# Side-chain changes in a nanobody against a KIB1-4 beta-propeller protein

The target was a KIB1-4 beta-propeller domain-containing protein from Brassicaceae, possibly a single domain of it.

Target sequence: MLDKCSMTNHLVESPCGELFFIKWYTQCIHKEDEDGDLEFIHSSTKRFMVFRQDGMSKDFCYTEDIGDLCIFLSESEAFCVKTSLYPGLKPNSIYYLGPRLGSYDLASGTNSPFLYPFDLFSEF

Starting nanobody: EVQLVESGGGLVQAGGSLRLSCAASGSLSSSLVTGWYRQAPGKQRVVVASIFLERLPIYSNSVKGRFTISRDNAKNTVYLQMNSLKPEDTAVYYCWLLDFGEKAYWGQGTQVTVSS

In silico complex, binder last:
């Protein structure tokens, strides 16, 4: 099985108006079919890097701490919530939404894909 | 403990529309993800649409632009509006829910049949 890495960039604003830039690193999983051609299977989340924009300089600075915020991130959209408003959501985390669902803890860098009784195979 | 009951399935001609409903026995306000899967005869169950909280819908490529998922927490109901239906949309459609504790719940399914 051949693996490929990719990275996507995302911008999200917190409820307080803070701007975050997010790099989402994924690894594409392929397998060889019966004819020897590569067939894409799915993408696997590897890590995230989060950068907070400084209000004065406008520079984006790497951070592993967004406090009581939680980011929801899909291929096309992102939003940010205060977890105090949603008891049970993990603070300082990204919930990513793709072929697989999961959470990512910013402080530890731990990626926790959710277990399903069924795989989320999209058509290829 | 949540129970999910689907309704709104049926027989429709290609190009037509249906609206599926999924009534939850518990509060949807503690649900991380709600959504719909479908299973065509002889195939595995696959995702159709999901919505995170009440804010971020995600669609499979085969239904983007035709289907719309929504969630009404006041009625404890999740909806799937299906427009421009095709024969390949014929399947049993299952409502699905993941709570904040990451426990999954499934409905019993509703049949959708699209004739050409």
């Amino acid at each position: 099985m051949l693996d490929k890495c990719s990275m996507t960039n995302h911008l999200v604003e917190s409820p307080c108006g803070e701007l975050f830039f997010i790099k989402w690193y994924t690894q594409c999983i392929h397998k060889e079919d019966e004819d020897g051609d590569l067939e894409f299977i799915h993408s696997s989340t590897k890590r995230f890097m989060v950068f907070r924009q400084d209000g004065m300089s406008k520079d984006f600075c790497y951070t592993e701490d967004i406090g009581d915020l939680c980011i929801f991130l899909s291929e096309s959209e992102a939003f940010c919530v205060k977890t105090s408003l949603y008891p049970g959501l993990k603070p300082n985390s990204i919930y990513y939404l793709g072929p697989r669902l999961g959470s990512y803890d910013l402080a530890s860098g731990t990626n926790s894909p959710f277990l399903y009784p069924f795989d989320l195979f999209s058509e290829f | 403990e949540v129970q999910l009951v689907e309704s709104g399935g049926g027989l429709v001609q290609a190009g037509g529309s249906l609206r599926l409903s999924c009534a939850a026995s518990g509060s949807l306000s503690s649900s991380l993800v709600t959504g719909w899967y479908r299973q065509a005869p002889g195939k595995q169950r696959v995702v159709v649409a999901s919505i995170f909280l009440e804010r971020l819908p995600i669609y499979s490529n085969s239904v983007k632009g035709r289907f719309t998922i929504s969630r009404d927490n006041a009625k404890n109901t999740v909806y799937l509006q299906m427009n421009s239906l095709k024969p390949e949309d014929t399947a049993v459609y299952y409502c699905w829910l993941l709570d904040f504790g990451e426990k999954a719940y499934w409905g019993q399914g509703t049949q959708v049949t699209v004739s050409s």

All structures and effects on binding described here were predicted by computer, not measured at the bench.

## CDR2 and neighboring CDR3 positions

The first variant carried F52D in CDR2, and its predicted affinity was far lower than that of its parent, the starting nanobody. The binder's Phe52 had rested against Phe72, Leu97 and Leu101 on the target's strands, whereas the aspartate variant could not be placed reliably. A short, charged side chain was probably costly to bury in such an oily patch.

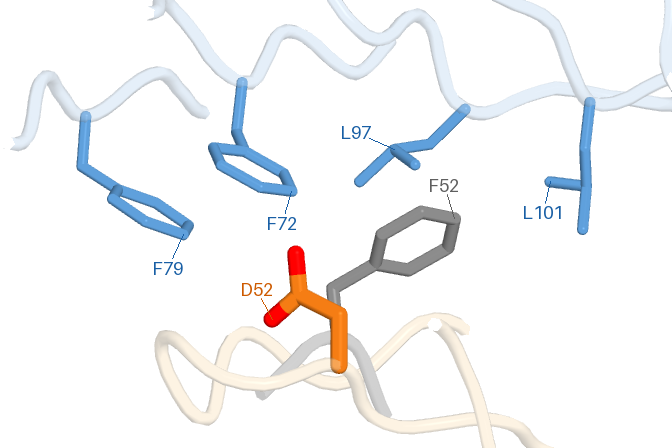
F52D laid onto the parent's pose, with the old side chain gray, the new one orange, and target Phe72, Phe79, Leu97 and Leu101 blue. Only one of the repeated predictions is pictured each time, with dashes for its possible hydrogen bonds; some don't hold up in repeat predictions, and the text doesn't count them.

With F52L, computed binding stayed about level. Leucine kept only target Phe72, while elsewhere the binder's Phe100 reached target Pro87 and its Glu102 lost a salt bridge to target Lys90. A smaller hydrophobic residue apparently sufficed, but it did not displace the parent.

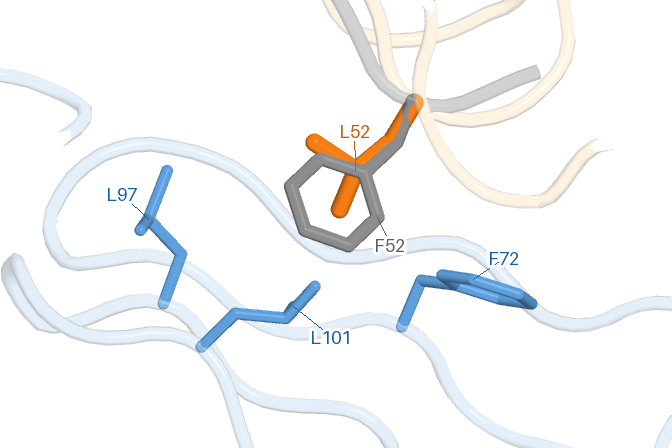
F52L with target Phe72, Leu97 and Leu101.

Pairing R55N in CDR2 with K103N in CDR3 made little difference to predicted affinity. Asn55 lay against target Phe79 as arginine had, and position 103 made no lasting target contact in either form. Neither positive charge seemed necessary.

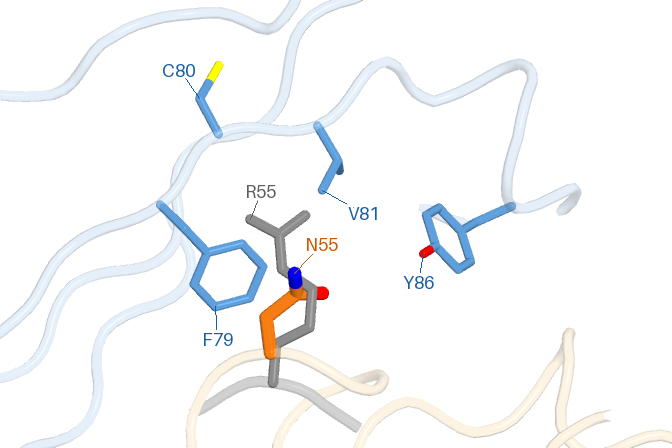
R55N with target Phe79, Cys80, Val81 and Tyr86.

The CDR3 substitution F100L left computed binding essentially unchanged. Phenylalanine had covered Gly88 and Leu89 in a target loop, and leucine kept both while adding Tyr86, suggesting that this loop did not require an aromatic partner.

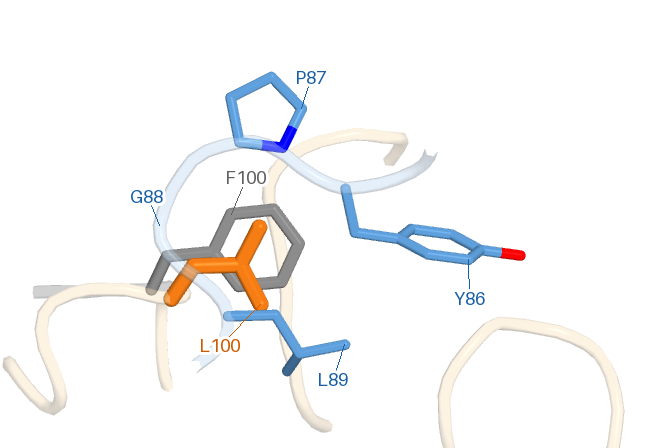
F100L with target Tyr86, Pro87, Gly88 and Leu89.

F52M gave about the same predicted affinity as the parent. Methionine retained target Phe72 and Leu97 and traded Leu101 for Tyr95. The patch seemed to accept nonpolar side chains of different shapes.

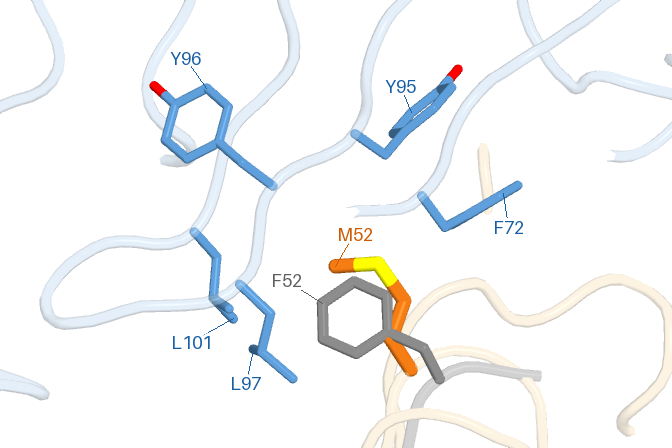
F52M with target Phe72, Tyr95, Tyr96, Leu97 and Leu101.

When F52L was combined with L56M, also in CDR2, computed binding held steady. Leu52 again touched only target Phe72, and Met56 added that same ring to the target Glu77 and Phe79 contacts made by Leu56. Since F52L alone had been neutral, the methionine appeared to contribute little.

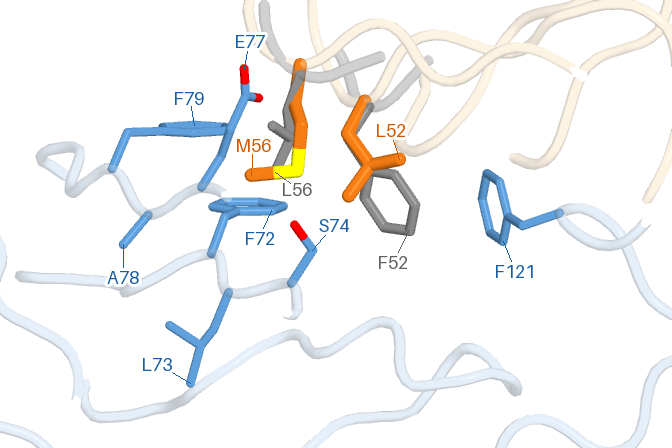
L56M and F52L with target Phe72, Leu73, Ser74, Glu77, Ala78, Phe79 and Phe121.

L56Q lowered predicted affinity. Glutamine stayed beside target Glu77 but lost leucine's contact with Phe79, probably because a polar amide is a poorer cover for an aromatic ring.

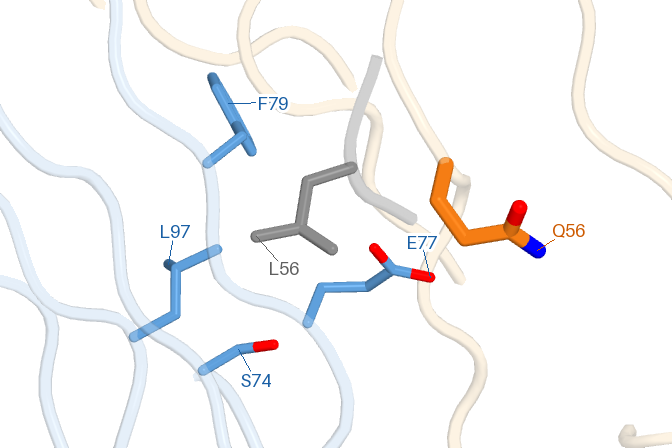
L56Q with target Ser74, Glu77, Phe79 and Leu97.

With the CDR2 pair L56Y and I58E, computed binding went down. Tyr56 kept target Phe79 but exchanged Glu77 for Val81, while Glu58 gave up isoleucine's contact with target Leu97 and hydrogen-bonded to Ser74 and Ser76. The nanobody shifted, and its Arg55 left target Phe79. The new hydrogen bonds may not have repaid the lost nonpolar contact, though neither substitution could be blamed alone.

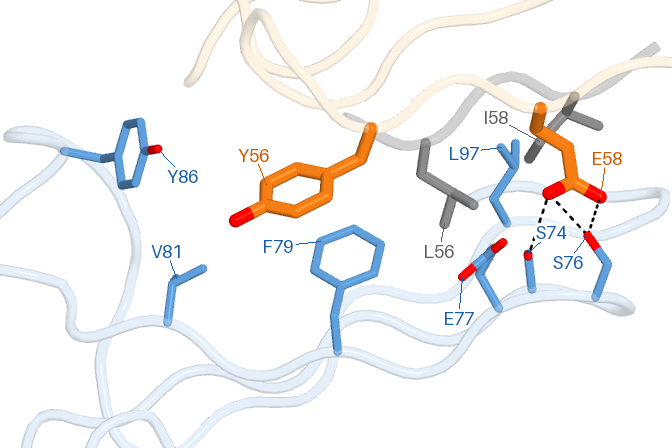
I58E and L56Y with target Ser74, Ser76, Glu77, Phe79, Val81, Tyr86 and Leu97.

For F52Y, predicted affinity hardly moved. Tyrosine held target Leu97 and Leu101 but lost Phe72. Like leucine and methionine, it offered a sizeable uncharged surface, which may be what aspartate lacked. The starting nanobody remained the parent.

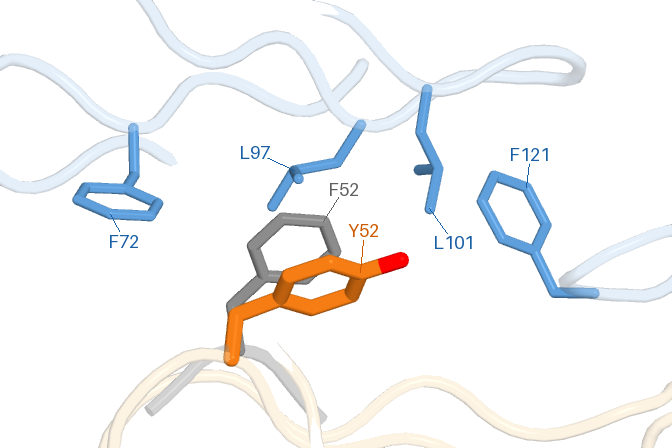
F52Y with target Phe72, Leu97, Leu101 and Phe121.

## CDR3 and the target's C-terminal loop

A104W in CDR3 raised predicted affinity, and this variant became the parent. Alanine had only grazed target Pro117, whereas tryptophan lay against Tyr116 and Pro117 and hydrogen-bonded to the backbone of Leu115. An indole offers both a broad face and a hydrogen-bond donor, which plausibly suited this loop. The binder's framework also engaged: Arg45 met target Leu120, and both Arg45 and Val47 formed main-chain hydrogen bonds with the backbone of target Phe121.

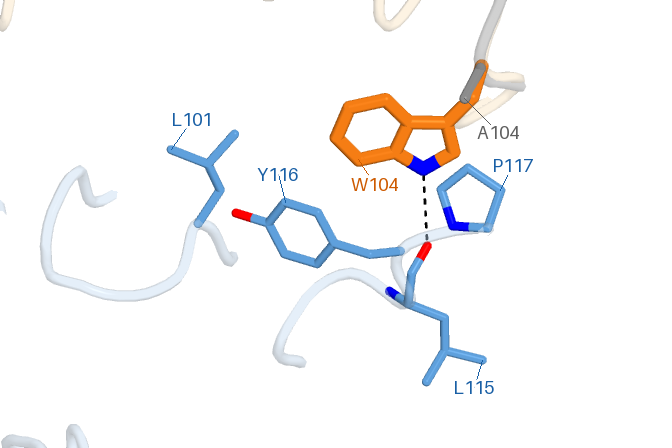
A104W with target Leu101, Leu115, Tyr116 and Pro117.

Adding S31V in CDR1 and L98I in CDR3 sent computed binding up, and both were carried forward. Position 31 had no persistent target contact before or after, and Ile98 touched target Phe114 as leucine had. The binder's Trp96 gained target Leu101, while its Arg45 lost target Leu120. These contacts did not explain the gain or show which substitution mattered.

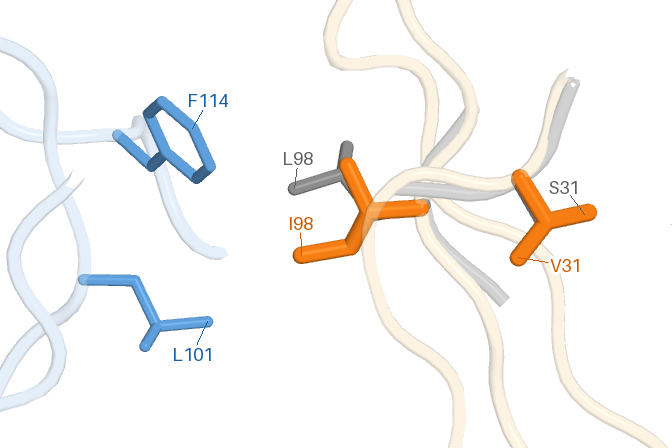
L98I and S31V with target Leu101 and Phe114.

## The CDRs across the target's hydrophobic strands

On this parent, L53R in CDR2 together with I98Y gave a much lower predicted affinity. Leu53 had nestled among target Phe72, Phe79 and Tyr86, of which arginine kept only Tyr86. Tyr98 still met target Phe114, but the binder's Glu102 no longer did. A charge in the aromatic cluster was a plausible cause, as was the extra bulk at position 98.

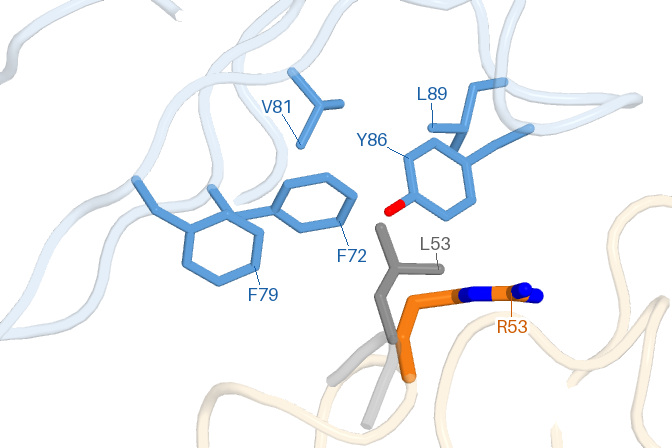
L53R with target Phe72, Phe79, Val81, Tyr86 and Leu89.

L56M by itself had no appreciable effect on computed binding and was not kept. Methionine preserved the contacts with target Glu77 and Phe79 and extended to Phe72, Leu73 and Ser74. Touching more of the target did not in itself improve the design.

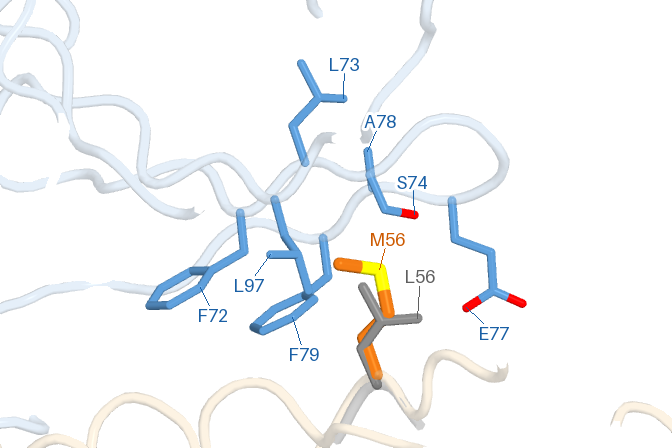
L56M with target Phe72, Leu73, Ser74, Glu77, Ala78, Phe79 and Leu97.

In the variant with L53V and F100S, computed binding fell sharply. Val53 retained leucine's partners, target Phe72, Phe79 and Tyr86. The parent's Phe100 had spanned the target loop from Tyr86 to Leu89, but serine reached only Gly88. Uncovering that loop was a likely cost, although a looser fit by the shorter valine could have contributed.

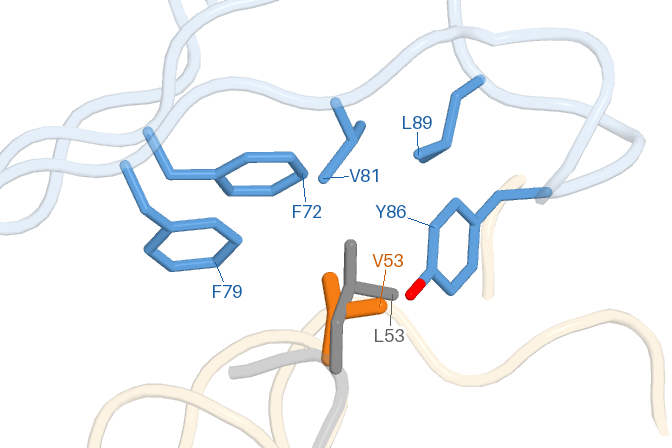
L53V with target Phe72, Phe79, Val81, Tyr86 and Leu89.

With V33M in CDR1, predicted affinity was higher, making this the new parent. Valine had scarcely reached target Leu101, while methionine settled against both Leu97 and Leu101, probably filling space beside the hydrophobic strands. Elsewhere, the binder's Arg45 regained target Leu120, its Ile58 met Ser74 and its Ser60 met Phe124, though its Trp96 lost Leu101.

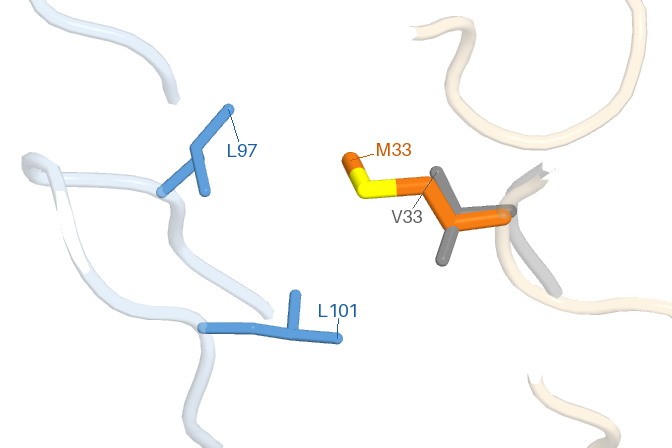
V33M with target Leu97 and Leu101.

L56M, now alongside Met33, left predicted affinity about where it was. Methionine again added target Phe72, Leu73 and Ser74 to leucine's contacts. The cost of ordering a more flexible side chain may have offset the wider reach, and Leu56 stayed.

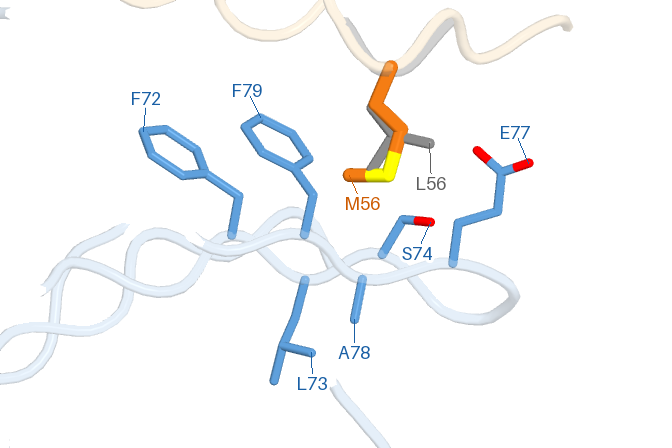
L56M with target Phe72, Leu73, Ser74, Glu77, Ala78 and Phe79.

## Around target Phe114 and Pro117

R55G combined with W104P drove computed binding far down. Gly55 barely brushed target Phe79, on which arginine had rested. Pro104 kept target Tyr116 but lost Pro117 and the hydrogen bond to Leu115, which proline cannot donate. This fitted the earlier benefit of tryptophan, although glycine's share of the loss was unknown.

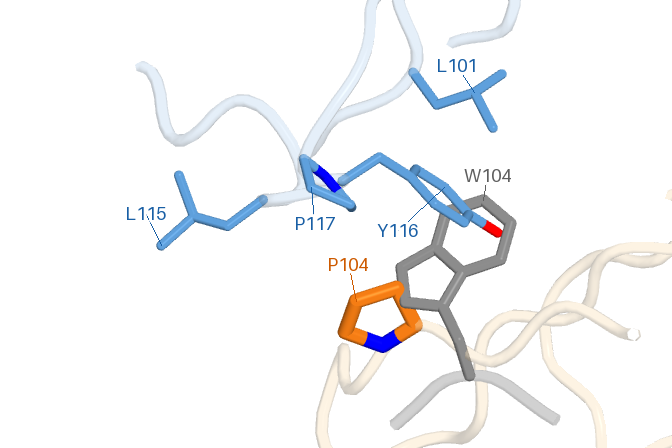
W104P with target Leu101, Leu115, Tyr116 and Pro117.

The CDR3 variant E102G had a lower predicted affinity than the parent. Glutamate had formed a salt bridge with target Lys90 and leaned on Phe114; glycine lost the bridge and hardly touched the ring. The bridge had also vanished in the F52L variants without a net penalty, so the lost Phe114 contact or a floppier CDR3 may have mattered as much or more.

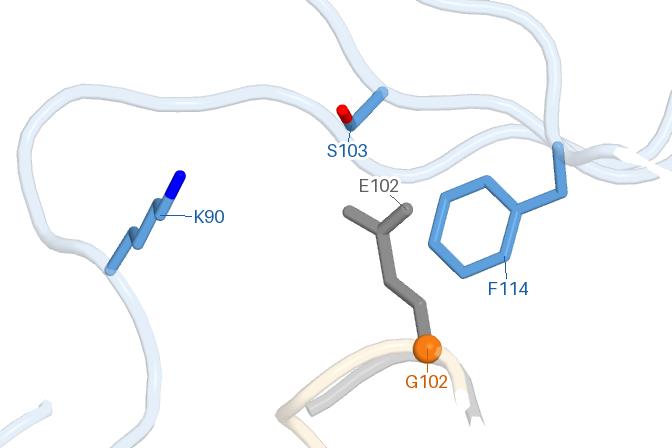
E102G with target Lys90, Ser103 and Phe114.

After L32V in CDR1, computed binding was much the same, and the parent was retained. Leucine had touched target Phe72, Tyr95 and Phe114, while valine kept only Tyr95. Other binder residues also covered Phe72 and Phe114, perhaps making the loss tolerable.

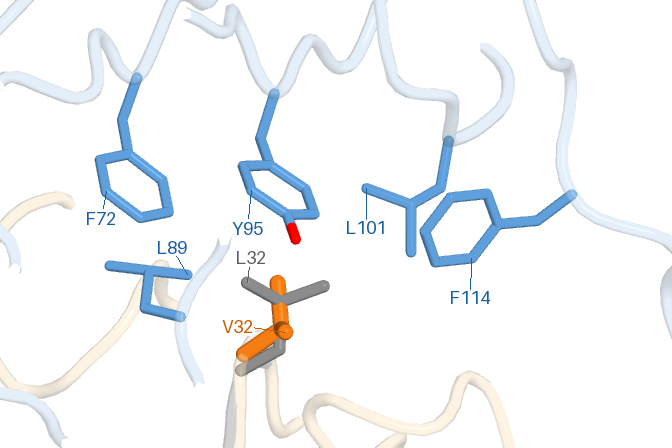
L32V with target Phe72, Leu89, Tyr95, Leu101 and Phe114.

## The whole interface

The best design carried S31V, V33M, L98I and A104W. Its predicted affinity was far higher than the starting nanobody's, and its interface was modelled with confidence.

Final nanobody: EVQLVESGGGLVQAGGSLRLSCAASGSLSSVLMTGWYRQAPGKQRVVVASIFLERLPIYSNSVKGRFTISRDNAKNTVYLQMNSLKPEDTAVYYCWLIDFGEKWYWGQGTQVTVSS

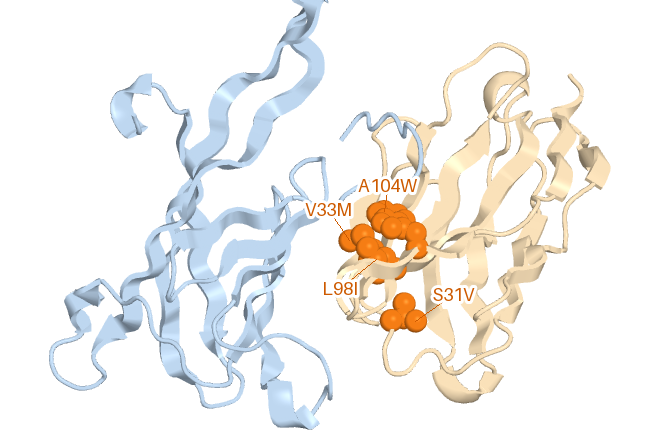
The final complex, with the target pale blue, the binder pale orange and the side chains that differ from the start as orange spheres.

The predictions favored hydrophobic cover for the target's strands, around Phe72, Phe79, Leu97 and Leu101. On the binder, that meant the reach of methionine at position 33, a sizeable uncharged residue at 52 (Phe, Leu, Met or Tyr), and leucine or methionine at 56. Leu53 and Ile58 seemed worth keeping, though each was changed only in a pair.

Against the target's loops, the predictions favored a binder with phenylalanine or leucine at 100, glutamate at 102 and tryptophan at 104, the last accompanied by backbone pairing between the framework and target Phe121. The binder's Val31 and Ile98 helped as a pair, while Val32, Asn55 and Asn103 were tolerated.

The changes to avoid were charged or polar replacements facing the hydrophobic strands, most clearly Asp52 and Gln56, and the removal of CDR3 side chains that covered the target's loops, as with Gly102 and probably Ser100 and Pro104.